The surface this binder covers is built from a few strands, a helix and the loops around them, one of which is rich in proline. It belongs to a DUF6968 family protein from Steroidobacteraceae, and the sequence shown may be just one domain.

Target: MLNRTFSYIDMNNDCHNVVAIIDAPKKLELPLNAPPGQPGAYACDFRVNGADLDIKGSAFGVDEFHAVLGAFRDLRLQLDALGDRIKFLDIAGWTGIPRMVTLGDSIEVQRRIEAVLDNEHKKRQDELTARRLAAESKEKR

The binder is a nanobody of 115 residues, numbered sequentially along the chain rather than by an antibody scheme.

Starting design: QVQLVESGGALVQPGGSLRLSCAASGFTSSSYLMRWYRQAPGKEREWVAGMESDGSYISYEDSVKGRFTISRDDARNTVYLQMNSLKPEDTAVYYCNVILREWYWGQGTQVTVSS

This is the structural model for those sequences.
């Protein structure tokens, strides 16, 4: 069982502590007469306890990793719907759960999307370097 | 209350194509596994293709790779199996399967590949 506490501001502007929970993944039992040679199936349940939130669900996967990753993805999406009312580490609108890039149609599609993310990280690092160099030049004058 | 309704099965000549549909309803989960199975007369039901509800984790049984394509339409909550280059060995009842807490099956749709 995994958990994280968030701050949440309700419709009346009251602040609450709410707890998101992800349960351990479980292998689903095969039904009677299950076809032979089939891929496995796993479930991972999640919920948020506290305030007036109705956030819960289950993710399903071909193994434990797949099911757990699905639970994080779905939890993140439901928390995102709360906008700036949800806070983690005193940052409004931030859940601390990264957005996942999934396989989609092919490994090539996933790699292209991930390369876009890499390029954006590089641009940000280049901006920080340029700001540092500019500040250092100002100090020498 | 989970309901799965297959359609699109027909009689086709070898080398032909069909698109099967599976309309899904009666559940609220946004994350589930979708699979196609088939059962030829006198044989065990066998897995054909699968994907997660968001269109990811697509996989196929070896004998259909490159010929069959699984896909979905979010607006219609429908999963498709495009079957190309059909062979007599593909003759079977095709079943849609959704995996949530339990396994749910449709009624099946008959595909017959014969000259």
């Amino acid at each position: 069982m995994l958990n994280r506490t968030f701050s949440y501001i309700d419709m009346n502007n009251d602040c609450h502590n709410v707890v998101a929970i992800i349960d351990a993944p479980k292998k689903l039992e095969l039904p009677l007469n299950a076809p032979p040679g089939q891929p496995g199936a796993y479930a991972c349940d999640f919920r948020v306890n506290g305030a007036d939130l109705d956030i819960k669900g289950s993710a399903f996967g071909v193994d434990e990793f797949h099911a757990v990753l699905g639970a994080f993805r779905d939890l993140r999406l439901q928390l995102d719907a709360l906008g700036d009312r949800i806070k983690f580490l005193d940052i409004a609108g931030w859940t601390g759960i990264p957005r996942m890039v999934t396989l989609g149609d092919s490994i090539e599609v996933q790699r292209r999307i991930e390369a876009v993310l890499d390029n954006e990280h590089k641009k940000r690092q280049d901006e920080l370097t340029a700001r540092r160099l500019a500040a250092e030049s100002k100090e020498k004058r | 209350q989970v309901q799965l309704v297959e359609s699109g099965g027909a009689l086709v000549q070898p080398g032909g194509s069909l698109r099967l549909s599976c309309a899904a309803s009666g559940f609220t989960s946004s994350s589930y596994l979708m699979r196609w199975y088939r059962q030829a007369p006198g044989k065990e039901r066998e897995w054909v293709a699968g994907m997660e509800s968001d269109g990811s984790y697509i996989s196929y049984e070896d004998s259909v790779k490159g010929r069959f394509t699984i896909s979905r339409d979010d607006a219609r909550n429908t999963v498709y199996l495009q079957m190309n280059s059909l062979k007599p060995e593909d003759t079977a009842v095709y079943y849609c399967n959704v995996i949530l807490r339990e396994w749910y099956w449709g009624q099946g749709t008959q595909v017959t590949v014969s000259s």

Every structure and every effect on binding described here is computed, not measured. Each round edits the best design so far, called the parent, and is compared with it.

Round 1 makes Ile99Phe in the binder's CDR3, where isoleucine rests against the target's Ala41. The edit is predicted to weaken binding. The variant has no reliable placement on the target, so its contacts are uncertain, but the ring may be too bulky here.

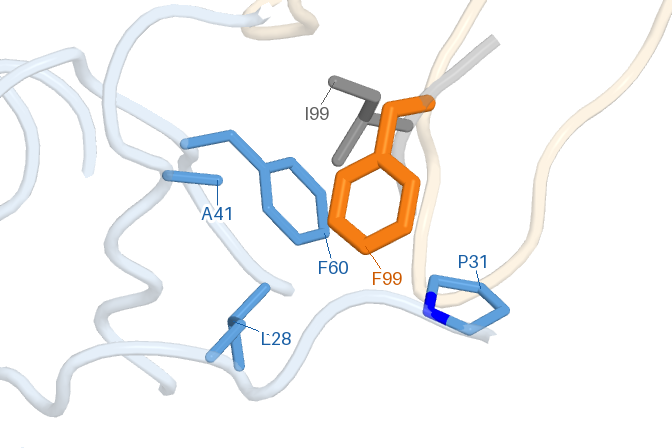
Ile99Phe near the target's Leu28, Pro31, Ala41 and Phe60, with the old side chain gray, the new one orange and target residues blue. Dashes in these pictures mark polar contacts in a single prediction; only those that persist from model to model count as bonds in the text.

Round 2 combines Arg35Asp in CDR1 with Glu52Lys in CDR2. Arg35 hydrogen-bonds to the target backbone at Pro39 and Gly40, while Glu52 lies against the target's His66 and forms a salt bridge with Arg73. Predicted binding is essentially unchanged, and the parent stays. Asp35 only grazes the target's Gln38, but Lys52 hydrogen-bonds to the backbone of Phe60 and His66, and the binder's framework residues Tyr37 and Trp47 gain contacts. Gains may offset losses.

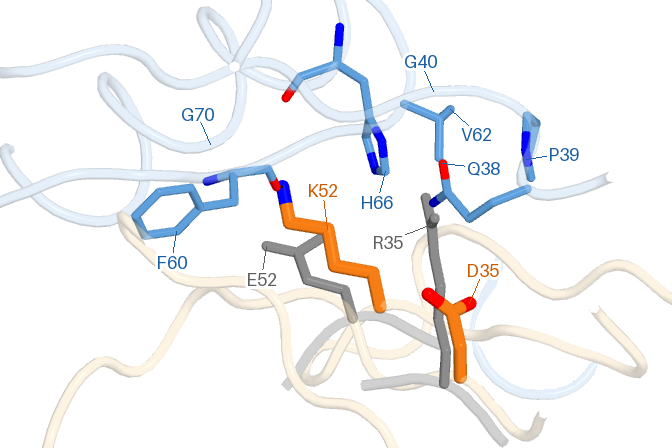
Arg35Asp and Glu52Lys with the target's Gln38, Pro39, Gly40, Phe60 and His66.

In round 3, Tyr57Leu replaces a CDR2 ring that lies against the target's His66. Binding is predicted to weaken. No dependable pose emerges, though a plausible explanation is that leucine cannot match the flat face tyrosine offers to histidine.

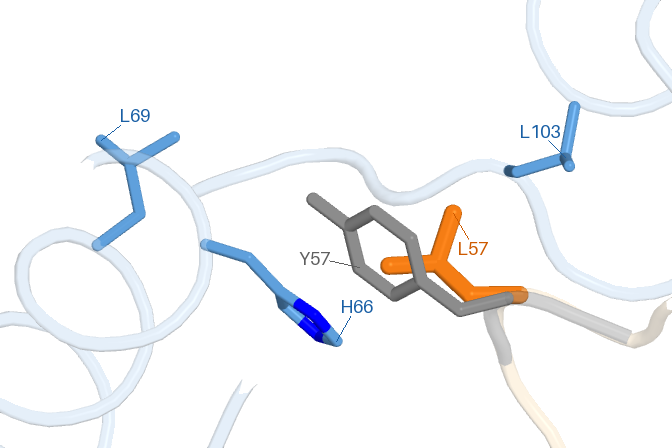
Tyr57Leu, overlaid on the parent's pose, with the target's His66, Leu69 and Leu103.

Round 4 tries Ser30Pro in CDR1, where serine just brushes the target's Asp74. This is predicted to strengthen binding, and the variant becomes the parent. Proline touches Asp74 just as lightly, so contacts do not explain the gain. Its ring restricts the backbone and may steady the loop.

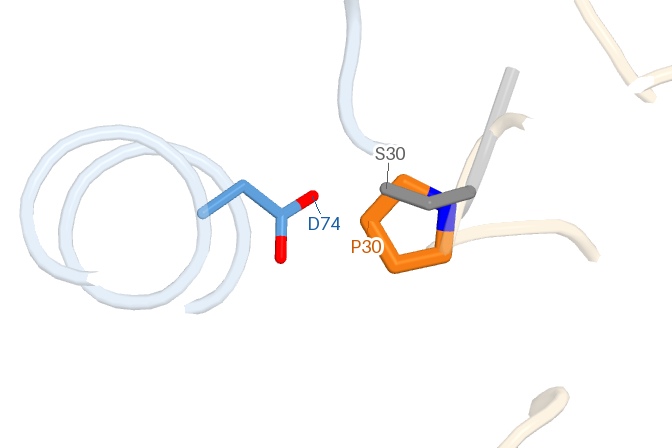
Ser30Pro beside the target's Asp74.

Round 5 makes Leu100Phe at a CDR3 position that presses on the target's Phe60. The larger residue is predicted to weaken binding. It still meets Phe60, so the contacts offer no clear cause; leucine's shape may simply fit better.

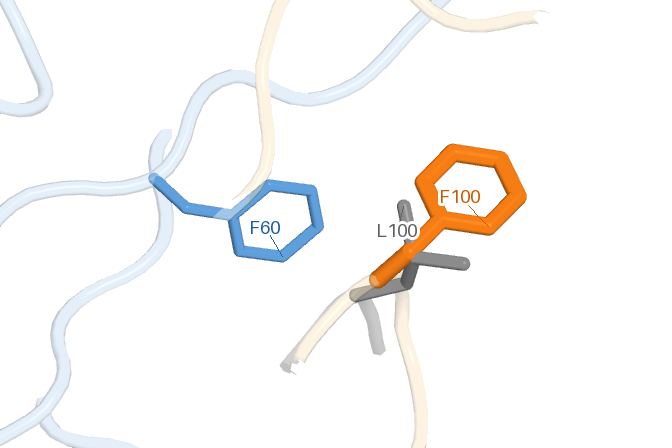
Leu100Phe beside the target's Phe60.

Round 6 pairs Glu52Asp with Arg101Tyr in CDR3. Glu52 contacts the target's His66 and Arg73, and Arg101 forms a salt bridge with the target's Asp45. Together the edits are predicted to strengthen binding, and both are carried forward. Asp52 gives up Arg73 but hydrogen-bonds to His66. Tyr101 hydrogen-bonds to the target's Lys26 and Asp45 and lies against Leu28, Ala43 and Phe60. The binder's Ser31 also gains a backbone-to-backbone hydrogen bond with Phe60. Tyrosine's ring and hydroxyl seem suited to this partly greasy, partly charged patch, but neither edit can be credited alone.

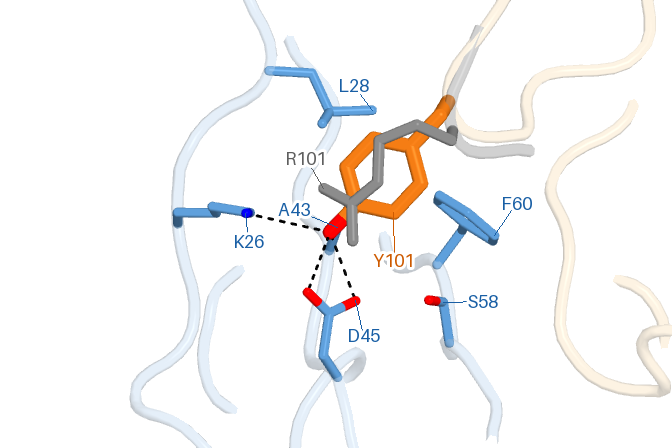
Arg101Tyr with the target's Lys26, Leu28, Ala43, Asp45, Ser58 and Phe60.

Round 7 brings Tyr32Ile in CDR1 together with Leu100Val. Tyr32 skims the target's Phe60, while Leu100 sits firmly against it. The pair is predicted to weaken binding sharply. Both new residues keep similar contacts, but the binder's Tyr101 loses its hydrogen bond to the target's Lys26, and Ser56 loses one to the target backbone at Leu103. The smaller, branched side chains may shift the loops, though their separate effects are unknown.

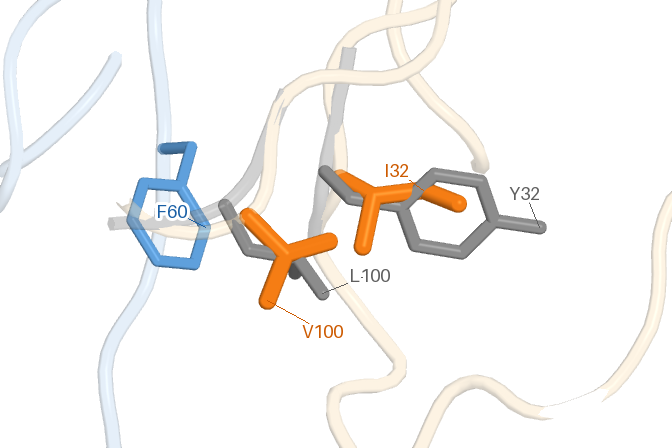
Tyr32Ile and Leu100Val around the target's Phe60.

In round 8, Trp103Met alters the end of CDR3, where tryptophan covers the target's Leu30, Pro31 and Gln38. The prediction is that binding weakens. Methionine keeps Leu30 and Pro31 but misses Gln38, and the binder's Arg45 leaves the target's Pro35. A slim chain probably covers this loop less well than a broad ring.

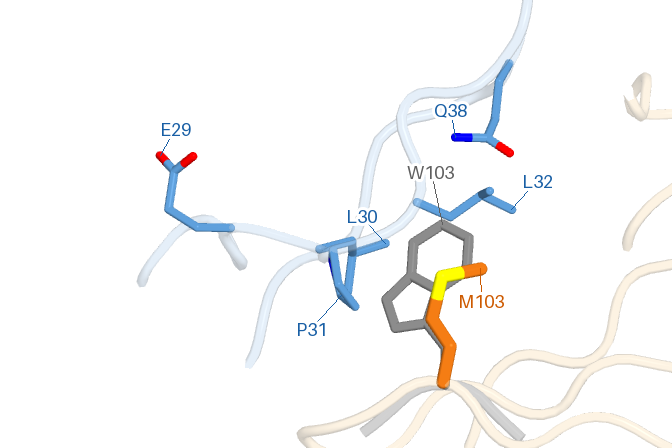
Trp103Met with the target's Leu30, Pro31, Leu32 and Gln38.

Round 9 makes Leu33Ala in CDR1 and Ser53Lys in CDR2. Leu33 nestles against the target's Ala41, Phe60 and Gly61, whereas Ser53 hardly reaches the target's Arg73. Predicted binding weakens greatly, and the variant cannot be placed with confidence. Alanine may leave a cavity, lysine may be repelled by Arg73, or both.

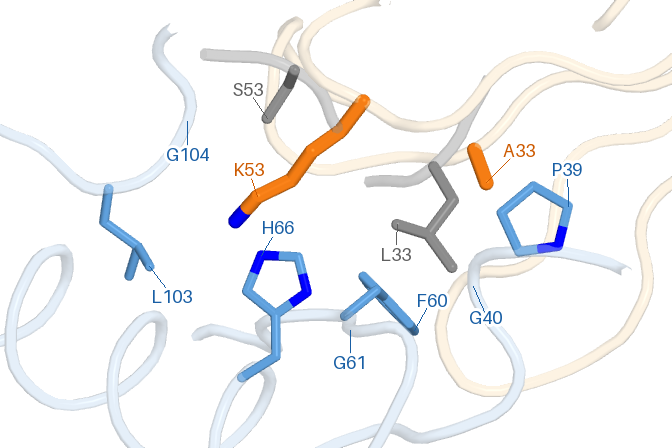
Leu33Ala and Ser53Lys with the target's Gly40, Phe60, Gly61, His66 and Leu103.

Round 10 tests Ser31Leu in CDR1. Serine touches the target's Ala59, pairs its backbone with that of Phe60, and hydrogen-bonds to Arg73 and Asp74. Leucine is predicted to weaken binding. It holds no stable contact, and the binder's Tyr32 takes over Ala59, Phe60 and Asp74. The loop apparently rearranges when a bulky, nonpolar group replaces the small hydroxyl.

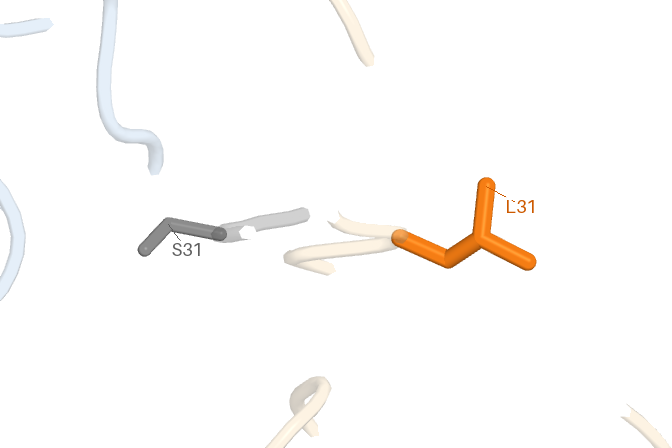
Ser31Leu, with the parent overlaid on the variant's pose and no target residue near enough to draw.

Round 11 makes Tyr57Arg, where the ring now rests on the target's Val62 and His66. This is predicted to weaken binding by a wide margin. Arginine leaves His66 and only brushes Val62, and the binder's Ser31 loses its backbone pairing with the target's Phe60. Taken with the leucine result, this suggests that the site prefers an aromatic ring.

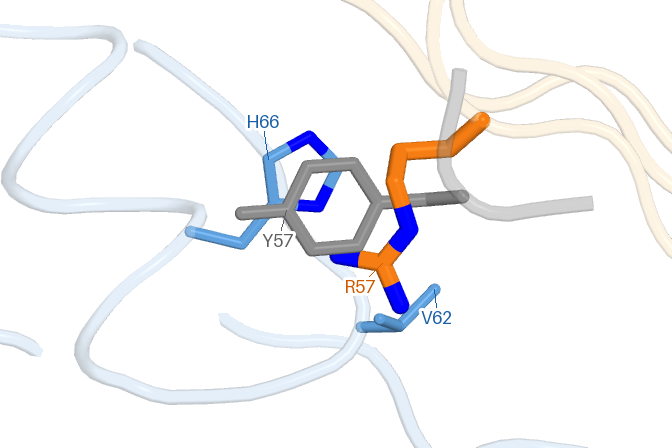
Tyr57Arg with the target's Val62 and His66.

In round 12, Ser56Gly removes a CDR2 side chain that touches the target's Leu103 and hydrogen-bonds to the backbone there and at Gly104. Binding is predicted to strengthen, making this the new parent. Glycine scarcely meets Gly104, but the binder's Leu33 gains the target's Val62, and Asp54 gains Thr102. Glycine's backbone freedom may let the loop settle in a way that outweighs the lost hydrogen bonds.

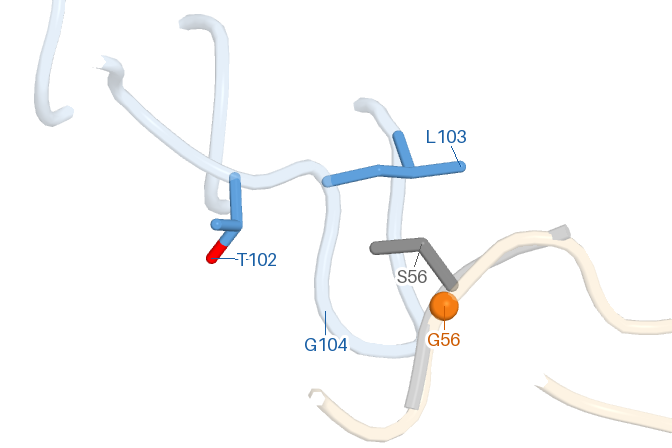
Ser56Gly with the target's Thr102, Leu103 and Gly104.

Round 13 applies Leu100Phe to this parent, in which leucine still leans on the target's Phe60. Again the edit is predicted to weaken binding. The ring keeps that contact, but the binder's Ser31 trades its backbone pairing with Phe60 for a different hydrogen bond and loses the target's Asp74, while Ser29 loses the target's Ser58. The extra bulk may nudge CDR1 out of place.

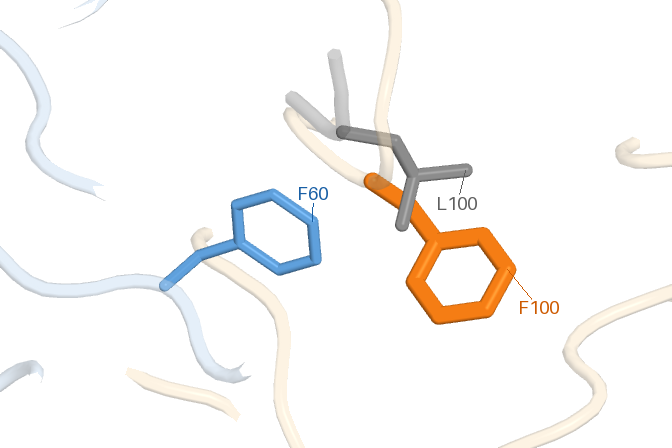
Leu100Phe against the target's Phe60.

Round 14 makes Trp103Tyr, exchanging the double ring over the target's Leu30, Pro31 and Gln38 for a single one. Modelled binding weakens. Of those partners tyrosine keeps only Pro31, and the binder's Glu44 leaves the target's Pro36. As with methionine, the likely problem is too little surface, which aromatic character alone does not remedy.

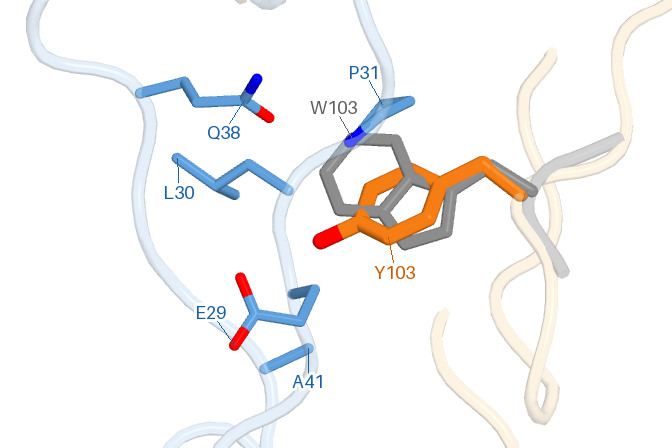
Trp103Tyr with the target's Leu30, Pro31, Gln38 and Ala41.

Round 15 tries Ser31Tyr, at the serine that contacts the target's Ala59 and hydrogen-bonds to Phe60, Arg73 and Asp74. The change is predicted to weaken binding. Tyrosine preserves the backbone pairing and lies against Ala59, Gly70, Arg73 and Asp74, but the hydrogen bonds to Arg73 and Asp74 disappear. Both replacements tried here lose those bonds, so a hydroxyl close to the backbone probably matters more than added bulk.

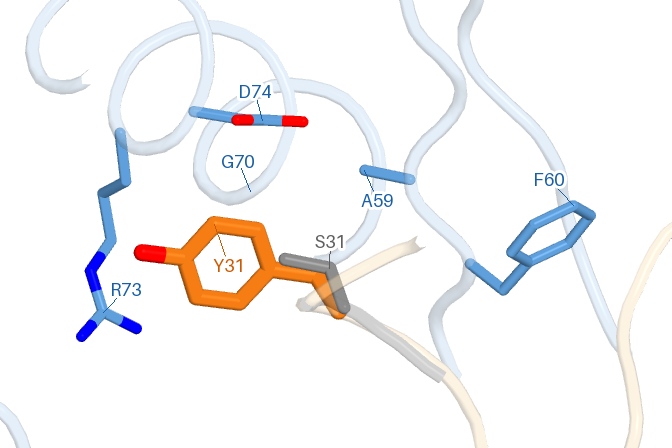
Ser31Tyr with the target's Ala59, Phe60, Gly70, Arg73 and Asp74.

The best design is the parent from round 12, carrying Ser30Pro, Glu52Asp, Ser56Gly and Arg101Tyr. It is predicted to bind far more strongly than the starting design, with moderate confidence in the modelled interface.

Final design: QVQLVESGGALVQPGGSLRLSCAASGFTSPSYLMRWYRQAPGKEREWVAGMDSDGGYISYEDSVKGRFTISRDDARNTVYLQMNSLKPEDTAVYYCNVILYEWYWGQGTQVTVSS

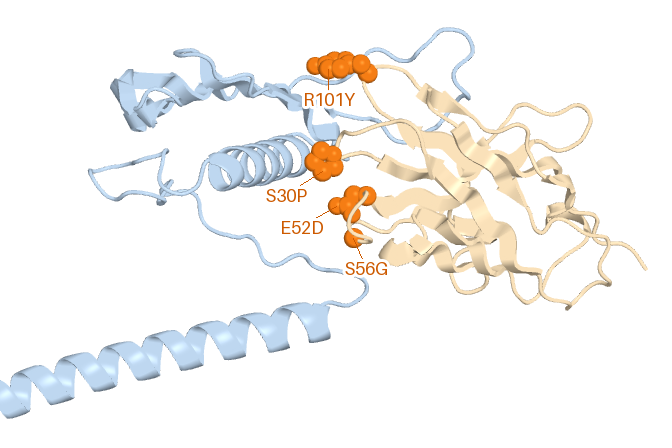
The final complex, with the target pale blue, the binder pale orange and the side chains that differ from the start as orange spheres.

Against this target, the predictions favor medium aliphatic side chains over the patch around its Ala41 and Phe60, supplied by the binder's Leu33, Ile99 and Leu100. They favor aromatic rings nearby: Tyr57 on the target's Val62 and His66, and the broad Trp103 on Leu30, Pro31 and Gln38. Tyr101, facing the target's Lys26 and Asp45, is favored together with Asp52 at His66. Binder position 31 appears to need a small hydrogen-bonding residue for the target's Arg73 and Asp74, while proline at binder position 30 and glycine at 56 seem to help through loop shape.

The predictions argue against phenylalanine at binder positions 99 and 100, bulk at 31, leucine or arginine at 57, and a smaller side chain at 103. Shrinking Leu33 or Leu100 also looks risky, although each was tried only alongside another edit.